# Redesigning an antibody against a SWIRM domain

Our target is the SWIRM domain of Arabidopsis thaliana lysine-specific histone demethylase 1 homolog 2: EKETETEALIALSVGFPIDELLEEEIRAGVVRELGGKEQNDYIVVRNHIVARWRGNVGIWLLKDQIRETVSSDFEHLISAAYDFLLFNGYINFGVSPLFAPY

Our starting antibody Fv, numbered sequentially along each chain: VH: EVQLVQSGAEVKKPGASVKVSCKASGYDFDENFIHWVRQAPGQGLEWIGYILPEVSDKTYRRKFQGRVTMTADTSTSTVYMELSSLRSEDTAVYYCARSGGSPGRLHVFFYWGQGTLVTVSS VL: DVQVTQSPSSLSASVGDRVTITCRSSQSVKNRFGRDLLSWYLHKPGKAPQLLIYEASKRHSGVPDRFSGSGSGTDFTLTISSLQPEDFATYYCQQGVQFDNTFGQGTKVEIK

A model of the two together, with the target as the first chain:
């Protein structure tokens, strides 16, 4: 909870609104229904991924690393958030997969 | 000179599995995103999923989740797509495709394999 | 969800004709860098699809000058300025915002 709030502030610092989706996220269909629990859970996962990337830029952030710190119940949300962030250049920008931690 | 060469046509019975290979070649320092796309007879193109072979990151389209598995053998530059619990609706030509390496191009399919016909019939 | 719809579904044309195919997206396909994530592919039976145009108007390496793409945001056009015998094929647009519904339904260009 306190870590979740800290991560939300980190995500805000790079352009993600507190407790909201970007218009790009809505267009990408990252959640099935807006305004519900799924959206709130997605935002927590998205902010976590952004915070993890910000904490170690220059090393490829793996989807498996997120799985280590996020419940497997959220697997769909992990994939939705990670793929959105990756494909839109919010994470791993300028880093080759050859520079992954493993 | 990027080339994607796929395995040959398959005929399968309902309920079986099929594993299609896609061997990549060509000079490229960047990591390859390999996507799979299929086309059923009389239908358009349908995306199945991707794998990033170097780190084995993958995402499957929800409709295929639980039936599709993508794997890679980086030593031979080969990607595999396995589709299980086959039904007649899975009859299609299956393509592998390589996308670009930068944001905004990771889903643009610059290079395609020749296709693998999978026929599912009783 | 983003939906792309092509028009027409099919057309008949002769060698030398100018052919125009449209693709409309239900929502903007621009990314955060201002680029239109819209691509065009050519597909012949028994052959792999071929990329023609990406980012709405950028011609892929080796694609003839007669192919051009235009448009921005939600409305896009592929133009073949002078149709050649090898251009009879099905053409697909593709949006890059989400993977579901990524391809349009296709436009078949047939010989008249």
């Amino acid at each position: 909870e306190k870590e979740t709030e800290t991560e939300a502030l980190i995500a805000l610092s790079v352009g993600f609104p507190i407790d909201e989706l970007l218009e790009e996220e809505i267009r990408a269909g990252v959640v099935r229904e807006l305004g519900g629990k799924e959206q709130n859970d997605y935002i927590v996962v998205r902010n976590h991924i952004v915070a993890r990337w910000r904490g170690n830029v220059g090393i490829w952030l793996l989807k498996d690393q997120i799985r280590e710190t996020v419940s497997s119940d959220f697997e769909h949300l992990i994939s939705a958030a990670y793929d959105f962030l990756l494909f839109n250049g919010y994470i791993n920008f300028g880093v080759s997969p050859l520079f992954a931690p493993y | 000179e990027v080339q994607l060469v796929q395995s040959g046509a398959e005929v399968k019975k309902p309920g079986a599995s099929v594993k299609v290979s896609c061997k990549a070649s060509g000079y490229d320092f960047d990591e390859n995103f390999i996507h799979w796309v299929r086309q059923a007879p009389g239908q358009g193109l349908e995306w199945i999923g991707y794998i990033l072979p170097e780190v084995s990151d993958k995402t499957y389209r929800r409709k295929f989740q639980g039936r599709v598995t993508m794997t890679a053998d980086t030593s031979t530059s080969t990607v595999y797509m396995e589709l299980s619990s086959l039904r007649s609706e899975d009859t299609a030509v299956y393509y592998c495709a390589r996308s670009g390496g930068s944001p905004g191009r990771l889903h643009v399919f610059f290079y395609w394999g020749q296709g693998t016909l999978v026929t599912v019939s009783s | 969800d983003v939906q792309v719809t092509q028009s027409p579904s099919s057309l008949s044309a002769s060698v030398g004709d100018r052919v125009t195919i449209t693709c409309r997206s239900s929502q903007s396909v621009k990314n955060r860098f201002g680029r239109d994530l819209l691509s065009w592919y050519l597909h012949k039976p028994g052959k792999a699809p071929q990329l023609l145009i990406y980012e709405a108007s950028k011609r892929h390496s080796g694609v003839p000058d007669r192919f051009s793409g235009s448009g921005s945001g939600t409305d896009f056009t592929l133009t073949i300025s002078s149709l050649q015998p090898e251009d009879f094929a099905t053409y697909y647009c593709q949006q890059g915002v989400q993977f579901d519904n990524t391809f349009g339904q296709g436009t078949k260009v047939e010989i008249k």

Every structure here is modelled, and every effect on binding is predicted from those models rather than measured.

## Round 1: heavy Ile57, light Asp98

We begin with isoleucine in place of heavy Asp57 and aspartate in place of light Gln98. Predicted affinity falls sharply. Asp57, in CDR-H2, hydrogen-bonds to target Tyr82 and the Lys63 backbone; Gln98, in CDR-L3, to the backbone of target Arg27 and Ala28. Isoleucine's side chain cannot hydrogen-bond, which may matter, but the variant has no reliable pose to inspect.

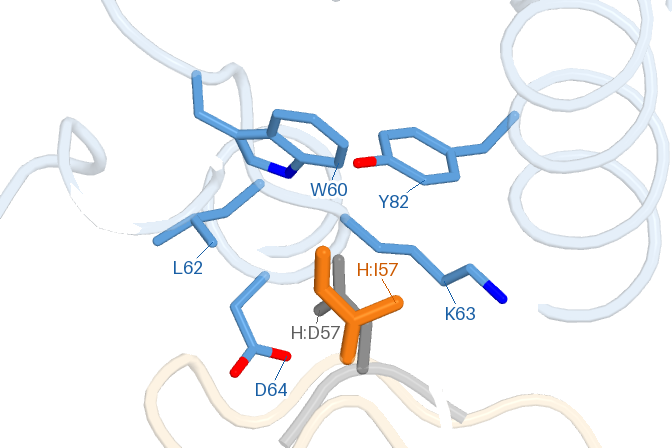
Isoleucine (orange) in place of heavy Asp57 (gray), near target Lys63 and Tyr82 (blue). Dashes in these pictures mark polar contacts in a single prediction; the description keeps to bonds found in a majority of the models.

## Round 2: heavy Met55 and Gln103, light Glu27

Next come methionine in place of heavy Val55, glutamine in place of heavy Pro103 and glutamate in place of light Gln27. This ranks far lower. In the incumbent, Val55 rests on target Leu62, Pro103 on target Gly89 and Phe93, and Gln27 on target Arg27. The variant's placement is uncertain, so the cause stays open.

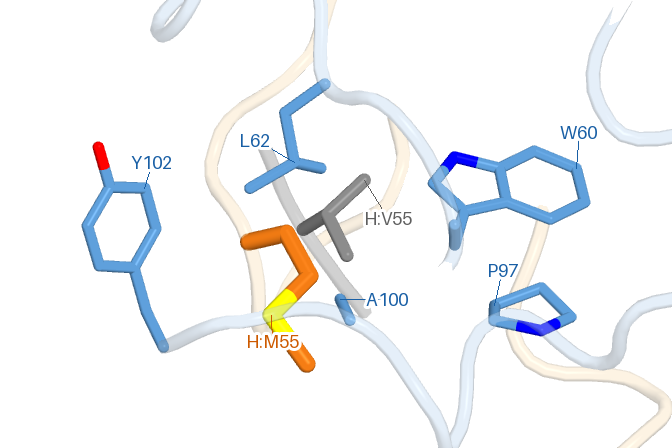
Methionine in place of heavy Val55, near target Trp60, Leu62 and Pro97.

## Round 3: light Val32 and Ile98

Valine in place of light Arg32, with isoleucine in place of light Gln98, is expected to hurt badly. This CDR-L1 arginine lies against target Tyr90 and hydrogen-bonds to the backbone of Asn88 and Gly89. No convincing pose emerges, perhaps because two hydrogen-bonding side chains become hydrocarbon.

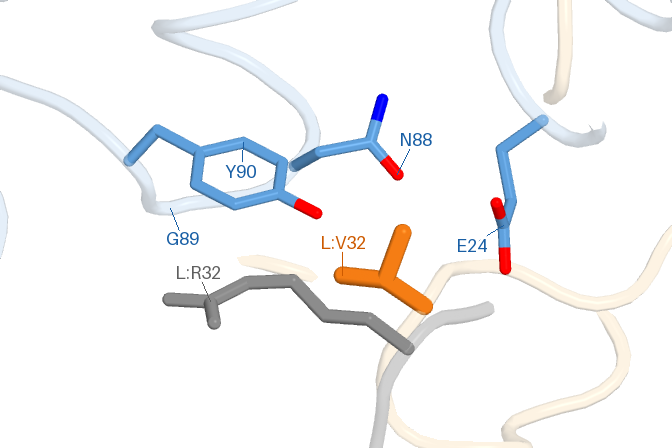
Valine in place of light Arg32, near target Asn88, Gly89 and Tyr90.

## Round 4: heavy Val104, light Trp31

With valine in place of heavy Gly104 and tryptophan in place of light Asn31, predicted affinity falls steeply. Gly104 only grazes target Phe87, and Asn31 target Glu24 and Asn88. There may be little room for bulk, though no dependable pose confirms that.

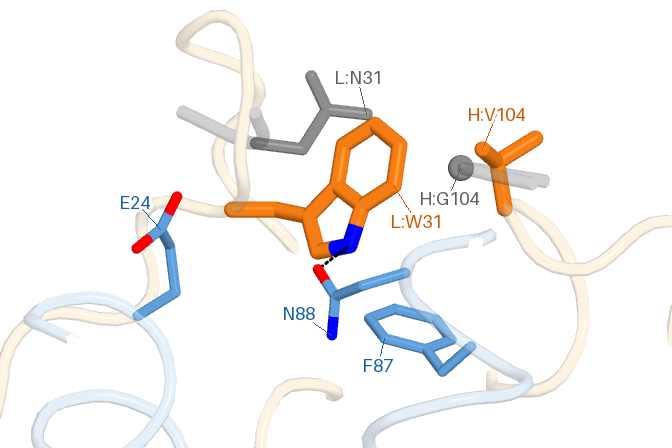
Valine in place of heavy Gly104 and tryptophan in place of light Asn31, near target Glu24, Phe87 and Asn88.

## Round 5: heavy Asn52 and Met106

Now take asparagine in place of heavy Leu52 and methionine in place of heavy Leu106. The ranking hardly moves, so the start remains the incumbent. Asn52 largely gives up contact with target Trp60 and Pro97, while Met106, in CDR-H3, still covers target Leu86 and Phe87. New contacts elsewhere, including with target Leu98, may compensate.

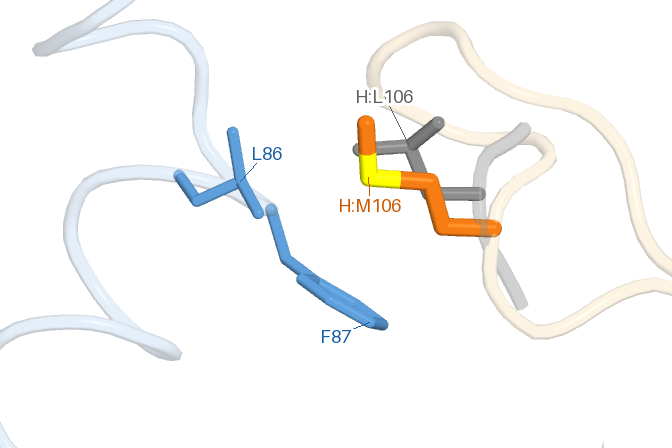
Methionine in place of heavy Leu106, near target Leu86 and Phe87.

## Round 6: heavy Met106, light Thr58

Methionine in place of heavy Leu106 returns, now with threonine in place of light Lys58. Predicted affinity rises, and both changes carry forward. Methionine keeps leucine's hydrophobic partners, light position 58 in CDR-L2 makes no lasting contact either way, and light Gln98 loses its bond to target Arg27. The contacts don't explain this gain.

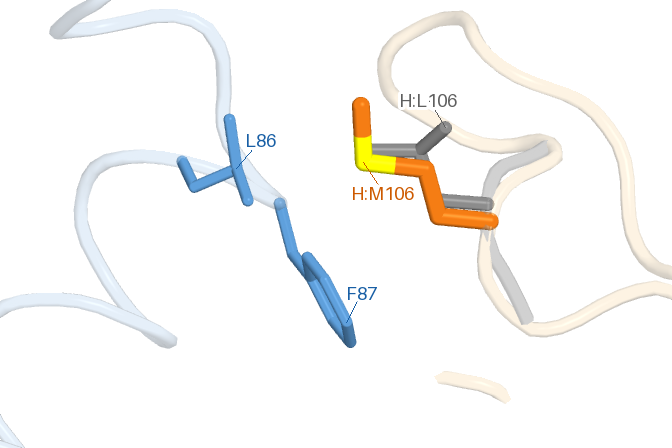
Methionine in place of heavy Leu106, beside target Leu86 and Phe87.

## Round 7: heavy Glu57, light Ile97

Glutamate in place of heavy Asp57, with isoleucine in place of light Val97, ranks slightly higher and becomes the incumbent. Glutamate preserves aspartate's hydrogen bonds and also leans on target Tyr82, plausibly through its extra methylene. Ile97 keeps target Arg27 but loses Ala28. We cannot separate their effects.

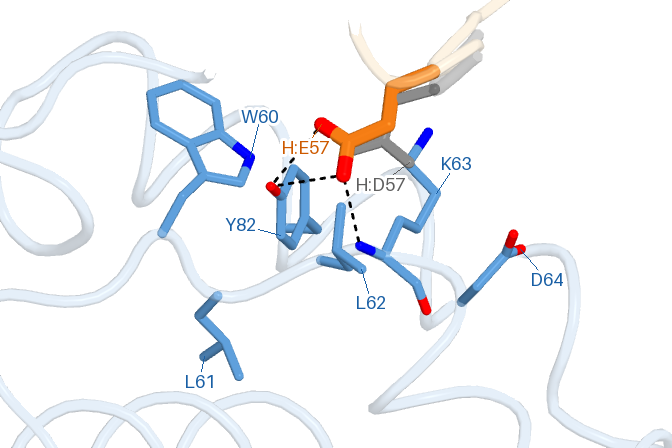
Glutamate in place of heavy Asp57, near target Trp60, Lys63 and Tyr82.

## Round 8: light Met28 and Gln31

In CDR-L1, consider methionine in place of light Ser28 and glutamine in place of light Asn31. The pair ranks far lower. Gln31 gains hydrogen bonds to target Phe87 and Asn88, but Met28 loses the backbone bond to target Arg27, and the heavy chain loses some packing against target Leu86 and Pro97. Those losses may outweigh the new bonds.

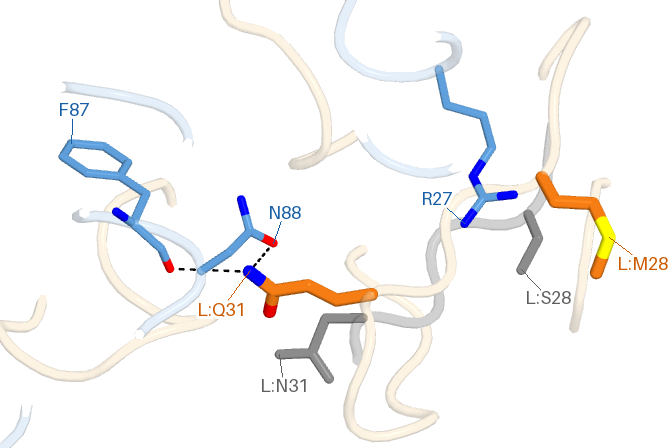
Methionine in place of light Ser28 and glutamine in place of light Asn31, near target Arg27, Phe87 and Asn88.

## Round 9: heavy Ser103, light Glu32

With serine in place of heavy Pro103 and glutamate in place of light Arg32, predicted affinity falls a long way. Both original residues contact the target's Asn88 to Tyr90 stretch. Now the antibody sits differently, with Ser103 skimming other target residues and Glu32 touching target Phe99. Losing proline's rigidity or reversing the charge could be responsible.

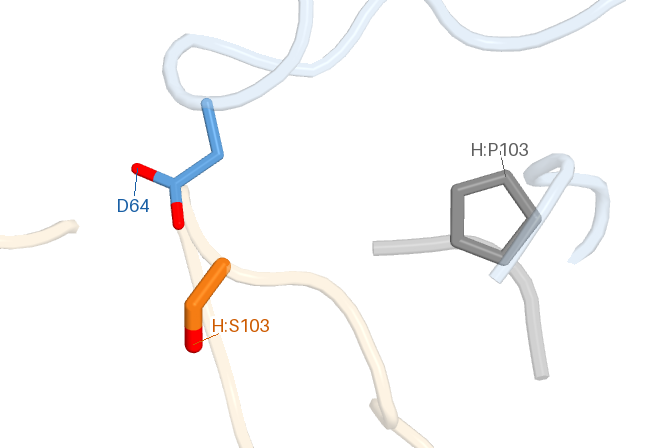
Serine in place of heavy Pro103, near target Asp64, with the old binder overlaid on the new pose.

## Round 10: heavy Thr55, light Leu30

Threonine in place of heavy Val55 and leucine in place of light Lys30 leave predicted affinity about level, and the incumbent stays. Threonine, shaped much like valine, keeps target Leu62 and adds Pro97. Light position 30 bonds to target Arg27 through its backbone, which leucine can also supply.

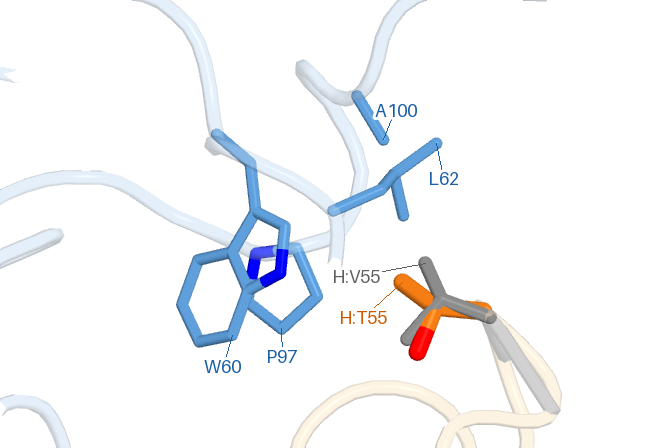
Threonine in place of heavy Val55, near target Leu62 and Pro97.

## Round 11: light Leu30 and Phe97

Again we have leucine in place of light Lys30, now with phenylalanine in place of light Ile97. This is expected to help slightly, and both are kept. Leu30 retains the backbone bond. Where isoleucine meets only target Arg27, the broader ring also reaches Glu24 and Ala28, a plausible but unisolated contribution.

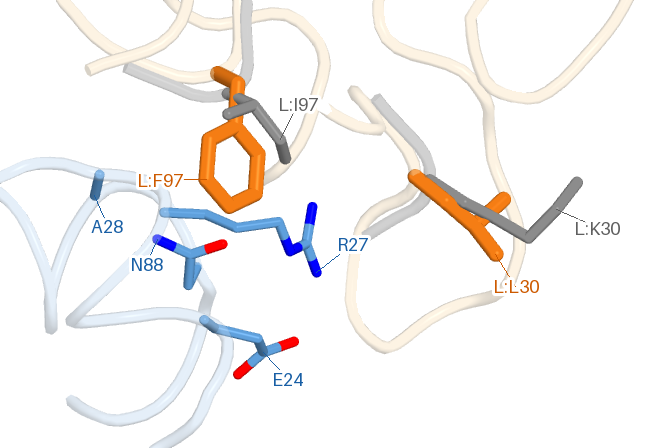
Leucine in place of light Lys30 and phenylalanine in place of light Ile97, near target Glu24, Arg27 and Ala28.

## Round 12: heavy Leu33, light Glu27 and Gln30

Here we combine leucine in place of heavy Phe33, glutamate in place of light Gln27 and glutamine in place of light Leu30. Predicted affinity falls. Both light positions keep their contacts with target Arg27. In CDR-H1, however, Leu33 loses target Leu86, while heavy His107 loses target Phe87. Thinner hydrophobic coverage may be the cost.

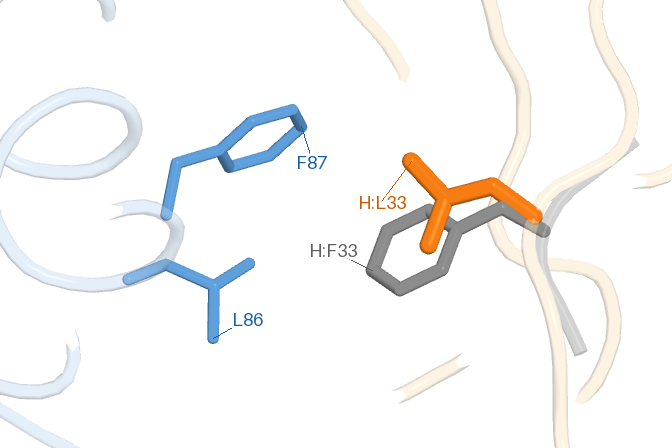
Leucine in place of heavy Phe33, near target Leu86 and Phe87.

## Round 13: light Asp29 and Glu98

Aspartate in place of light Val29, with glutamate in place of light Gln98, ranks lower. Neither acid forms a salt bridge with target Arg27, although other light residues gain bonds to it. Light Phe97 loses target Ala28 and light Phe99 loses target Asp83, suggesting that CDR-L3 sits less snugly.

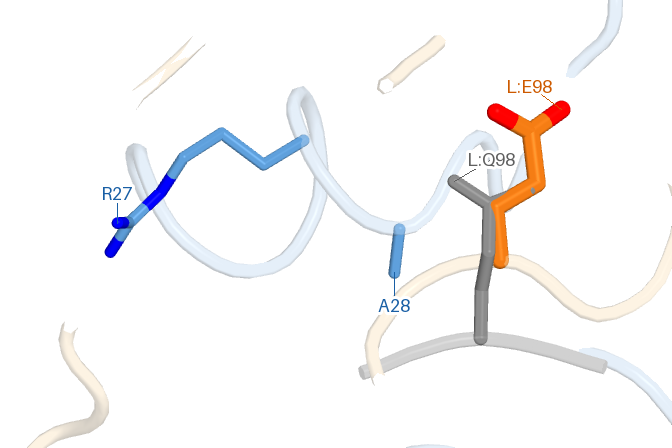
Glutamate in place of light Gln98, near target Arg27 and Ala28.

## Round 14: heavy Phe101, light Ala98 and Leu99

Now come phenylalanine in place of heavy Gly101, alanine in place of light Gln98 and leucine in place of light Phe99. Predicted affinity rises, and all three stay. Phe101 reaches target Trp60 and Pro97, where glycine has no lasting contact. Ala98 still touches target Ala28. Leu99 gives up target Phe87, keeps Asp83, and adds Val30, Ala80, Phe84 and a backbone hydrogen bond with Ala28. Better hydrophobic fit in either loop could explain the gain.

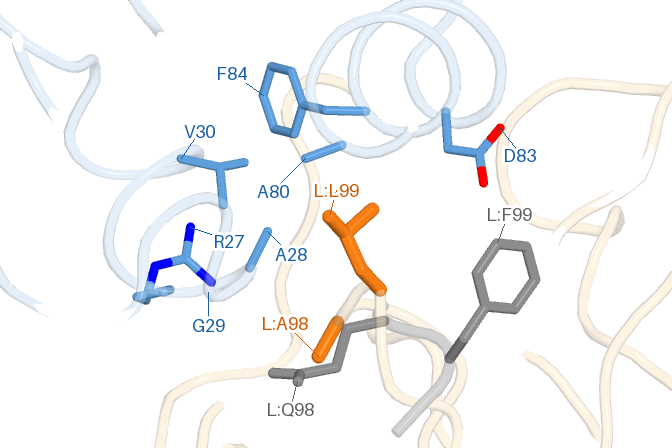
Alanine in place of light Gln98 and leucine in place of light Phe99, near target Ala28, Val30, Ala80, Asp83 and Phe84.

## What this target wants

That incumbent is our best design, ranking far above the start: VH: EVQLVQSGAEVKKPGASVKVSCKASGYDFDENFIHWVRQAPGQGLEWIGYILPEVSEKTYRRKFQGRVTMTADTSTSTVYMELSSLRSEDTAVYYCARSGFSPGRMHVFFYWGQGTLVTVSS VL: DVQVTQSPSSLSASVGDRVTITCRSSQSVLNRFGRDLLSWYLHKPGKAPQLLIYEASTRHSGVPDRFSGSGSGTDFTLTISSLQPEDFATYYCQQGFALDNTFGQGTKVEIK

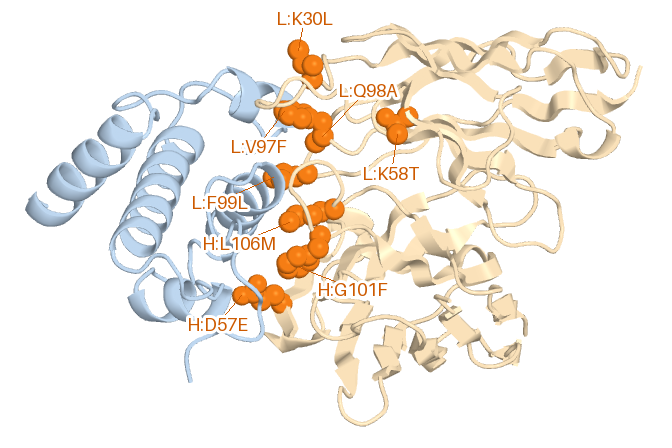
The whole final complex, with target pale blue, binder pale orange and side chains that differ from the start as orange spheres.

It carries heavy Glu57, Phe101 and Met106, and light Leu30, Thr58, Phe97, Ala98 and Leu99. No change is tested alone, so individual preferences are inferences.

The predictions favor hydrophobic cover: heavy Phe33 and Met106 over target Leu86 and Phe87, heavy Phe101 against target Trp60 and Pro97, light Phe97 beside target Arg27, and light Leu99 by target Val30 and Phe84.

They also favor keeping the polar anchors: a carboxylate at heavy 57 for target Lys63 and Tyr82, and arginine at light 32 for target Asn88 and Tyr90. Heavy Tyr50 and Thr59, never varied, bond to target Asp83, while the CDR-L1 backbone holds target Arg27.

They disfavor combinations that put acids into CDR-L1, enlarge light Asn31, replace heavy Pro103 or shrink heavy Phe33.